# Mutating a minibinder against a Paniceae zinc-binding domain protein

The target is a reverse transcriptase zinc-binding domain-containing protein from Paniceae.

Target sequence: MNLPSYHCVLCVQQEEETIQHLFFECPFSQACWIFLGIQWNLSLPPLDMVITSRENFGSTIFREIVILATWSIWCHRNSIIFDNKNLSFMAWRASFVREMDLVTLRAKPVVKEQINSFFE

Starting binder: EKFLKIKLKKFTKKINEKIKEIIMDFLVKNNDDDDDDDEFDKLLLEFFKTMEKFIELFKIFKKL

Modelled complex:
Amino acid sequence: MNLPSYHCVLCVQQEEETIQHLFFECPFSQACWIFLGIQWNLSLPPLDMVITSRENFGSTIFREIVILATWSIWCHRNSIIFDNKNLSFMAWRASFVREMDLVTLRAKPVVKEQINSFFE
Amino acid sequence: EKFLKIKLKKFTKKINEKIKEIIMDFLVKNNDDDDDDDEFDKLLLEFFKTMEKFIELFKIFKKL
């Protein structure tokens, strides 16, 4: 029995909300990672999963992309639960881009160029 | 319950503001280091651990 209070709000299939589902297995989050070019090997322990994805991605801005995209997924989930917003990939993307812009404003020139090059 | 939802929203907002400060401080402070992958991995895992606590709290709230 799947109680409504346990469902992931980002998942049209109403799977249970866990960290593993919310950030990695959920089709919404998978679409986010595909958009960013991030591949997760979900059969690995969490640390090995991060290490492998960093090596695959090959960009020095991996950490900025991953933490801010993860944060934006969390914020979008909260907006649906608490602020009556609708599930929207475009809203997630706008939030992610906004956060990346804030990091870019404070970044050293090398990192700023790497971020700008990624979004071209 | 609208009242309990408002309480959970306020608590979540307070903690999320602190989490965002930690994230931004890390990214700005370390953006001129060549590679501090060990500290990033720890931060990311702590981020997930913190979010897991919020998810469990939300599930408890929904049972009430």

All structures here are computed, and each mutation's effect comes from comparing predicted interfaces rather than from measurement.

## Design 1

V28I + F40L, made in the starting binder, is predicted to improve binding. On the binder's second helix, F40 lies against target F62, R63, V66 and I67, whereas the smaller leucine touches only R63. On the first helix, position 28 loses target R106, but N30 gains a hydrogen bond to target E64. Less bulk may let neighbouring residues settle, though neither mutation is isolated. This design becomes the template.

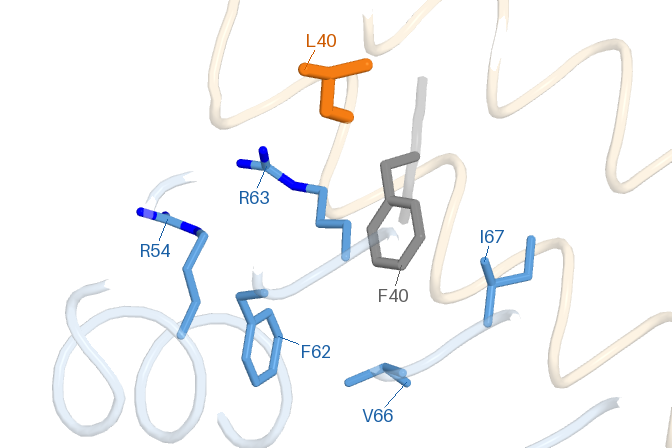
F40L beside target R54, F62, R63, V66 and I67, with the old side chain gray, the new one orange and target residues blue. Each close-up shows one of several predicted models, with close polar atoms joined by dashes; the text follows the consensus of the predictions, so the two can differ.

## Design 2

With D41E + L44M, computed binding goes down. Binder D41 forms salt bridges with target R54 and R63; glutamate keeps the charge but loses both, lying toward target P46 and L47 instead. M44 retains target V66 but leaves R63. Side-chain length may matter as much as charge at 41. The template is unchanged.

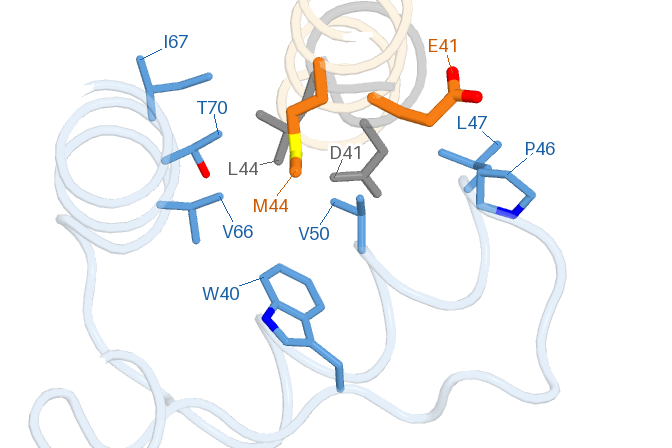
D41E + L44M among target P46, L47, V50 and V66.

## Design 3

I23L + L27E + K63A is predicted to bind far more weakly, and is dropped. Binder position 23 trades target I67 and W71 for E64 and L68. E27 moves from target E64 to A107, perhaps repelled by the like charge, while A63 touches target P4 instead of Y6. Binder N16 also loses its hydrogen bond to target W74, suggesting a disturbed first helix.

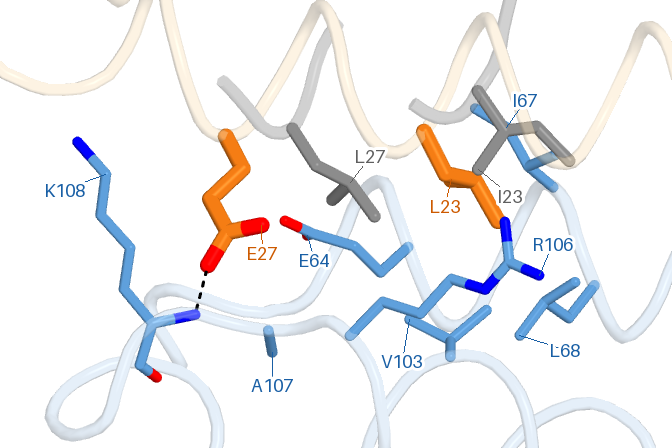
I23L + L27E near target E64, I67, L68 and A107.

## Design 4

Predicted affinity is much lower for F58N + K63R. Near the binder's C-terminus, F58 rests on target R77 and F82, but the small, polar asparagine only grazes Y6 and R77. Binder position 63 loses target Y6. Removing the aromatic ring is a plausible cause, although the mutations are not separated. Neither is kept.

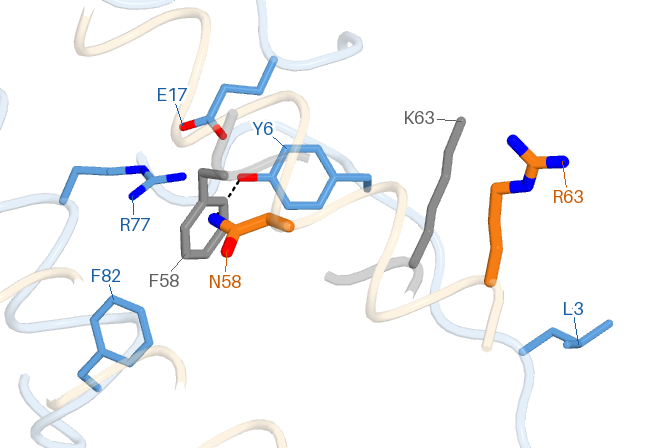
F58N + K63R with target Y6, R77 and F82.

## Design 5

I55L alone is predicted to improve binding. Both side chains meet target E17, T18, I19 and W74; leucine gives up target L22, while binder F48 picks up target F23. Leucine branches farther from the backbone and suits helices better, which may help seat this stretch. The template now includes L55.

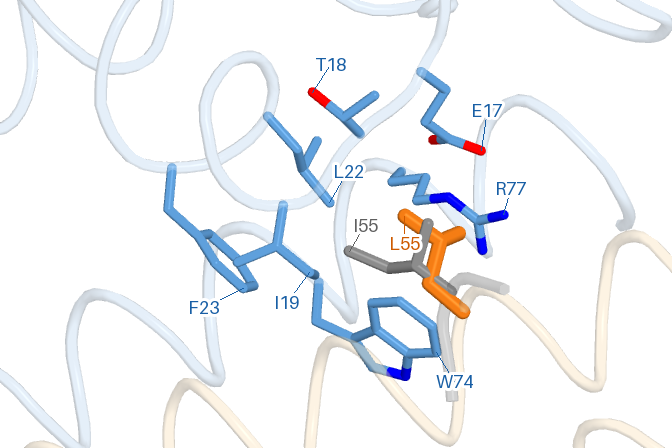
I55L against target E17, T18, I19, L22 and W74.

## Design 6

D37N leaves computed binding about the same. At the start of the binder's second helix, D37 forms salt bridges with target R54 and R63. Neutral asparagine loses these but still touches R54 and hydrogen-bonds to R63, which apparently compensates. The template keeps D37.

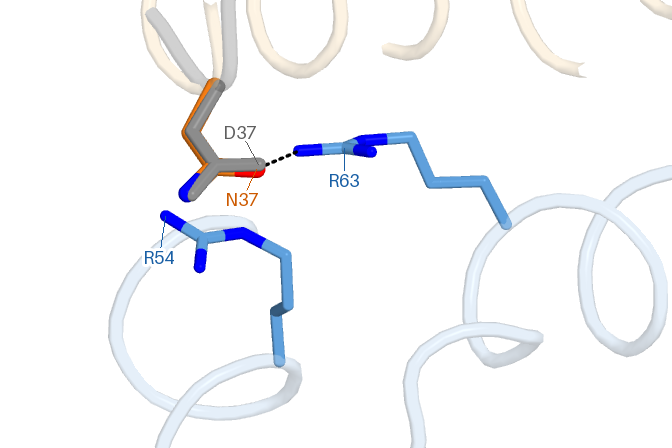
D37N beside target R54 and R63.

## Design 7

I23M + L27F + L40F is predicted to impair binding severely, and is set aside. M23 keeps target I67 and W71, F27 spreads from target E64 onto I67, L68 and V103, and F40 still touches R63. However, hydrogen bonds from binder N16 to target N78 and binder N30 to target R63 disappear. The added hydrophobic contact seems not to repay those losses.

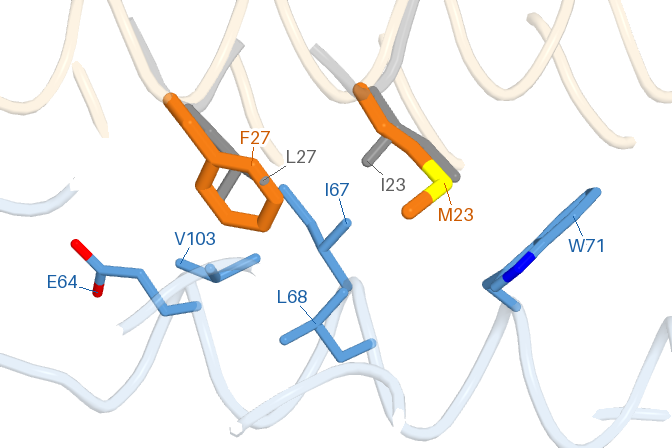
L27F and I23M facing target E64, I67, L68, W71 and V103.

## Design 8

Computed binding falls with D37E + L40E. The longer E37 keeps its salt bridge to target R54 but loses R63, and E40 finds no stable partner. Binder D41 loses its bridge to target R63 too. Extra negative charge near these arginines appears unhelpful without suitable geometry, and the template stands.

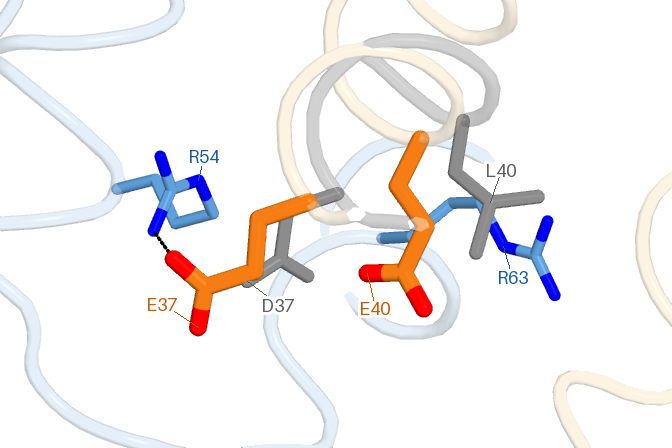
D37E + L40E near target R54 and R63.

## Design 9

K20R + L44M + F58I is predicted to bind more weakly, so it is not adopted. R20 adds a salt bridge to target E99, and M44 adds target V50 and F62. Meanwhile, I58 exchanges target R77 and F82 for W74, and binder N30 loses its hydrogen bonds to target R63 and E64. Either loss could outweigh the gains.

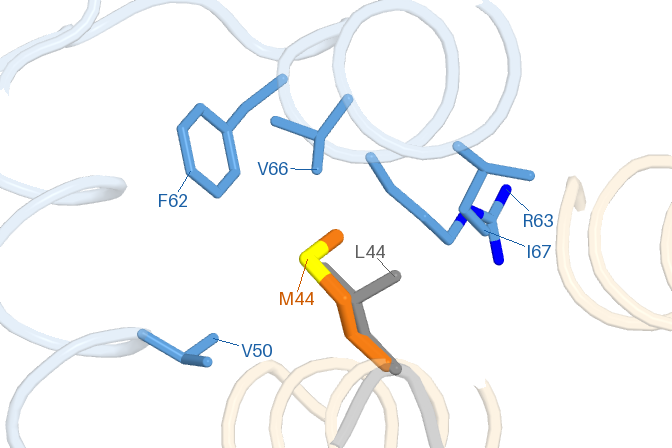
L44M among target V50, F62, R63, V66 and I67.

## Design 10

For L40F alone, predicted affinity is far lower. The ring adds target F62 to the R63 contact, but the hydrogen bonds from binder N30 to target R63 and binder N16 to target N78 are lost. Its bulk probably disturbs how the first helix sits. This mutation could by itself account for design 7, and L40 stays.

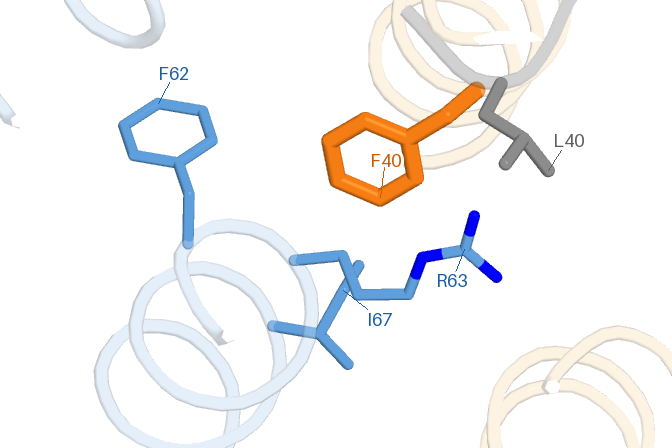
L40F next to target F62, R63 and I67.

## Design 11

N31K + D41Y + K62E sends computed binding sharply down. Y41 lies on target P46 and L47, giving up the salt bridges to R54 and R63. K31 pairs with target E64 but approaches the like-charged R63, and E62 only brushes target P4 and Y6. The whole binder shifts, making blame hard to assign. The template is retained.

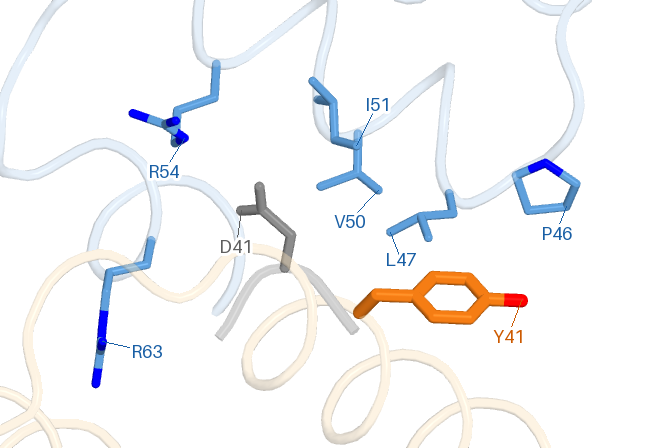
D41Y with target P46, L47, R54 and R63.

## Design 12

I15E + K59R + K63Y is predicted to impair binding, and is discarded. Position 15 hardly touches target W74 either way. R59 keeps the salt bridge to target E16 but moves its backbone hydrogen bonds from target Y6 and E17 to L3 and P4, while Y63 gains P4. These contacts do not clearly explain the decline.

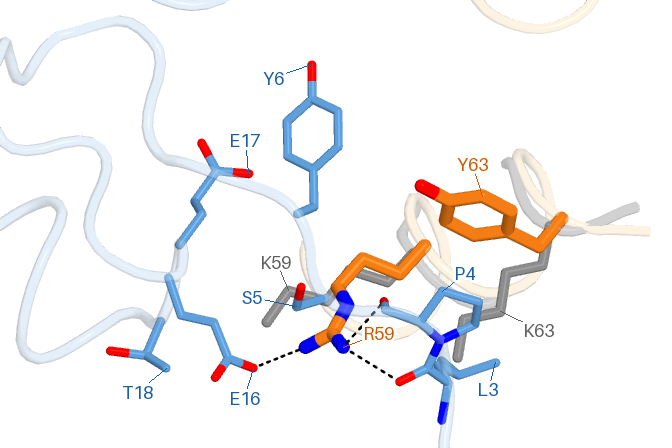
K59R + K63Y beside target L3, P4, Y6, E16 and E17.

## Design 13

With K20R alone, predicted affinity is essentially unchanged. Lysine lies against target W71, whereas arginine keeps the positive charge but only skims the ring. This first-helix position seems to tolerate either, and the template keeps lysine.

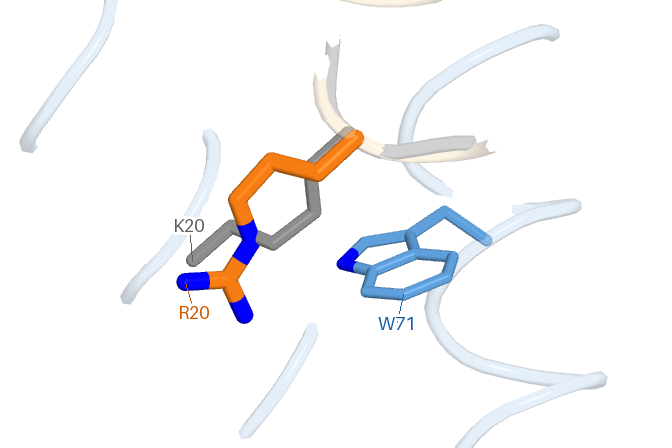
K20R beside target W71.

## Design 14

N30Y + K42M + F48Q is predicted to bind much more weakly. Binder F48 sits in a largely hydrophobic patch of target F23, F24, V66 and T70, of which polar glutamine retains only F24. Y30 loses the hydrogen bonds to target R63 and E64, bonding to the T60 backbone instead, while position 42 stays on target L47. Positions 30 and 48 are the likely culprits. Nothing carries forward.

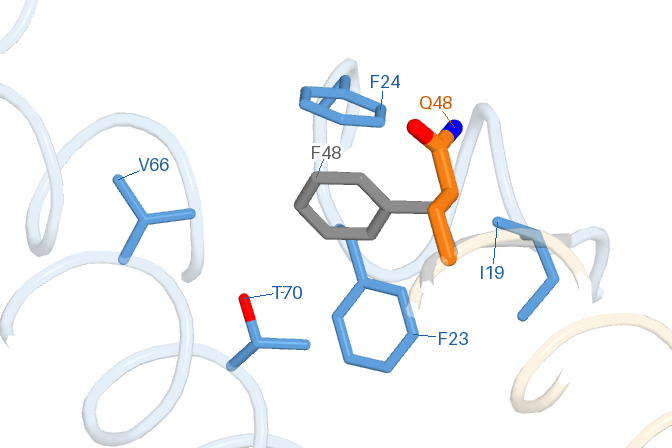
F48Q facing target F23, F24, V66 and T70.

## Design 15

Computed binding goes up with K20R + M24D + F58Y. R20 touches target W71 and forms a salt bridge with E99, position 24 has no lasting contact before or after, and Y58 preserves the aromatic contact with target R77 and F82. K20R alone made little difference, so the gain presumably needs at least one of the others. All three enter the template.

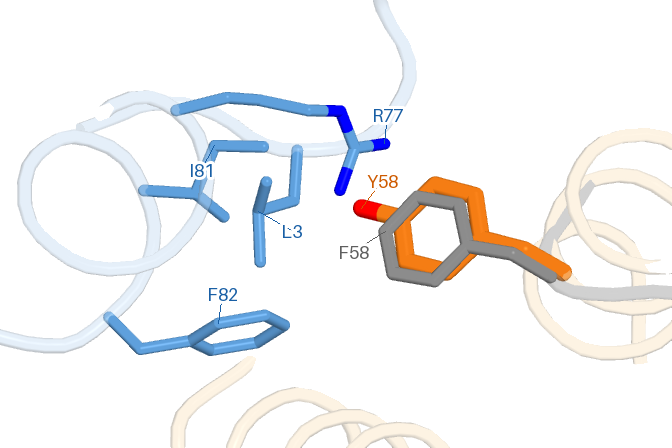
F58Y against target R77 and F82.

## Design 16

I23M + L40F + L44M is predicted to impair binding greatly, and is not kept. M23 adds target L68, F40 covers target V50, F62, R63, V66 and I67, and M44 retains only V66. Despite the ring's broad contact, binder N16 and N30 lose their hydrogen bonds to target N78 and R63, as with L40F alone.

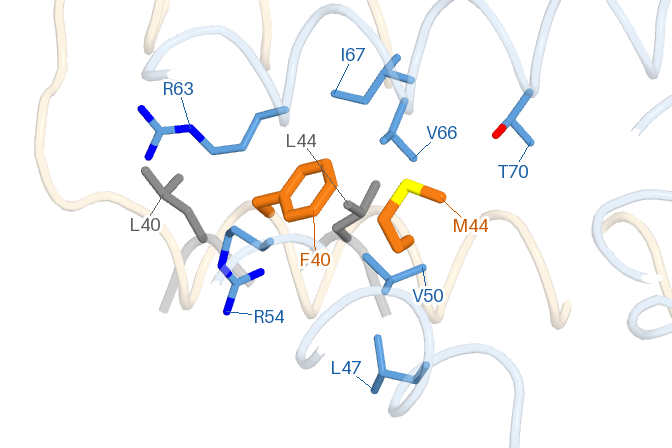
L40F + L44M among target V50, R63, V66 and I67.

## Design 17

Predicted affinity drops steeply for L27F + L40F. F27 adds target L68 and V103, while F40 touches only R63. Binder N30 again loses its hydrogen bond to target R63, and binder F48 leaves target F23. The ring at 27 does not rescue F40, and the template holds.

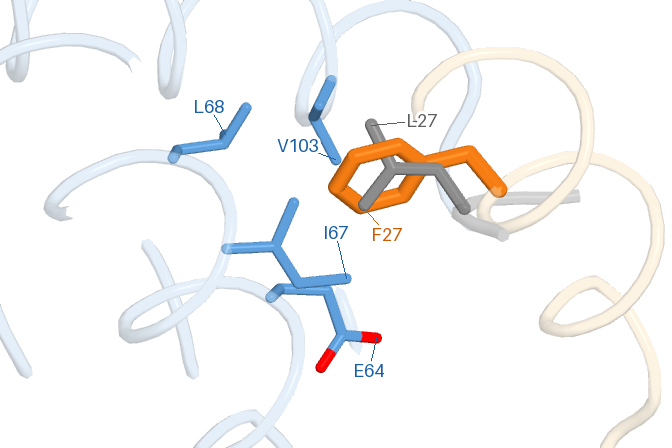
L27F near target E64, I67, L68 and V103.

## Design 18

I23M + D37N + L40F is predicted to bind far more weakly. M23 gains target L68 and F40 stays on R63, but binder N37, N30 and D41 all lose polar bonds to that arginine. Since D37N alone was tolerated, F40 is the leading suspect. The template is unchanged.

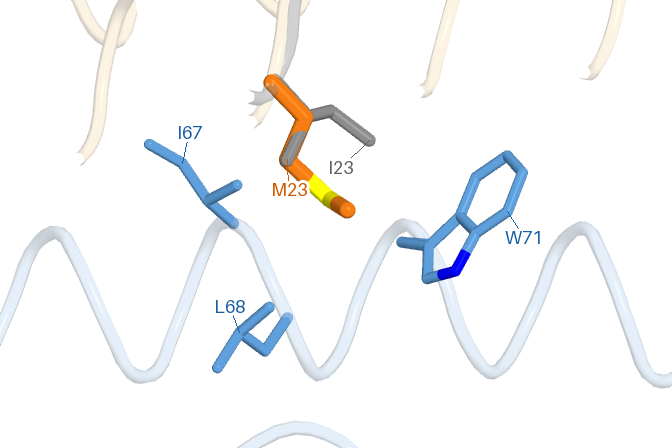
I23M beside target I67, L68 and W71.

## What the target wants from a binder

The best binder is design 15, carrying K20R + M24D + V28I + F40L + I55L + F58Y, and its predicted affinity is far higher than the starting binder's.

Final binder: EKFLKIKLKKFTKKINEKIREIIDDFLIKNNDDDDDDDELDKLLLEFFKTMEKFLELYKIFKKL

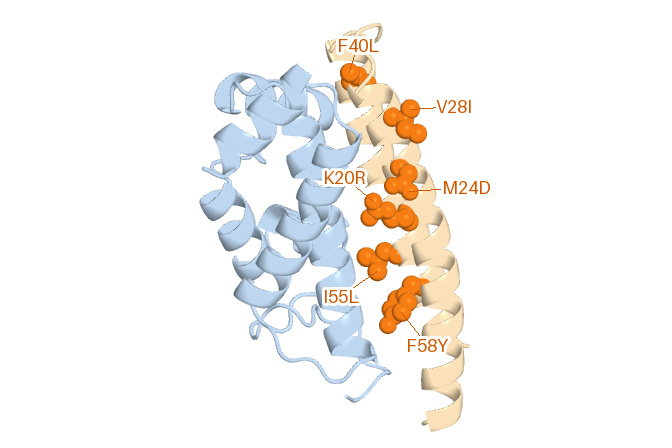
The final complex, with the target pale blue, the binder pale orange and side chains that differ from the start as orange spheres.

The predictions favor a polar network around target R54, R63 and E64, supplied by binder N30, D41 and either aspartate or asparagine at 37. Beside it, position 40 does best as leucine: every return to phenylalanine breaks the hydrogen bond from binder N30 to target R63.

They also favor hydrophobic side chains along the target's helices: binder I23 on target I67 and W71, L44 on V66, F48 on F23 and F24, and L55 on I19 and W74. Binder position 58 appears to need an aromatic ring against target R77 and F82. Binder N16, R20 and K59 add polar links to target N78, E99 and E16, respectively.

The changes to avoid are phenylalanine at 40 and, on the less direct evidence of combined mutations, longer side chains at 37 or 41, glutamate at 27 or 40, glutamine at 48 and loss of the ring at 58. In these models, extra hydrophobic contact is a poor trade when it displaces the hydrogen bonds nearby.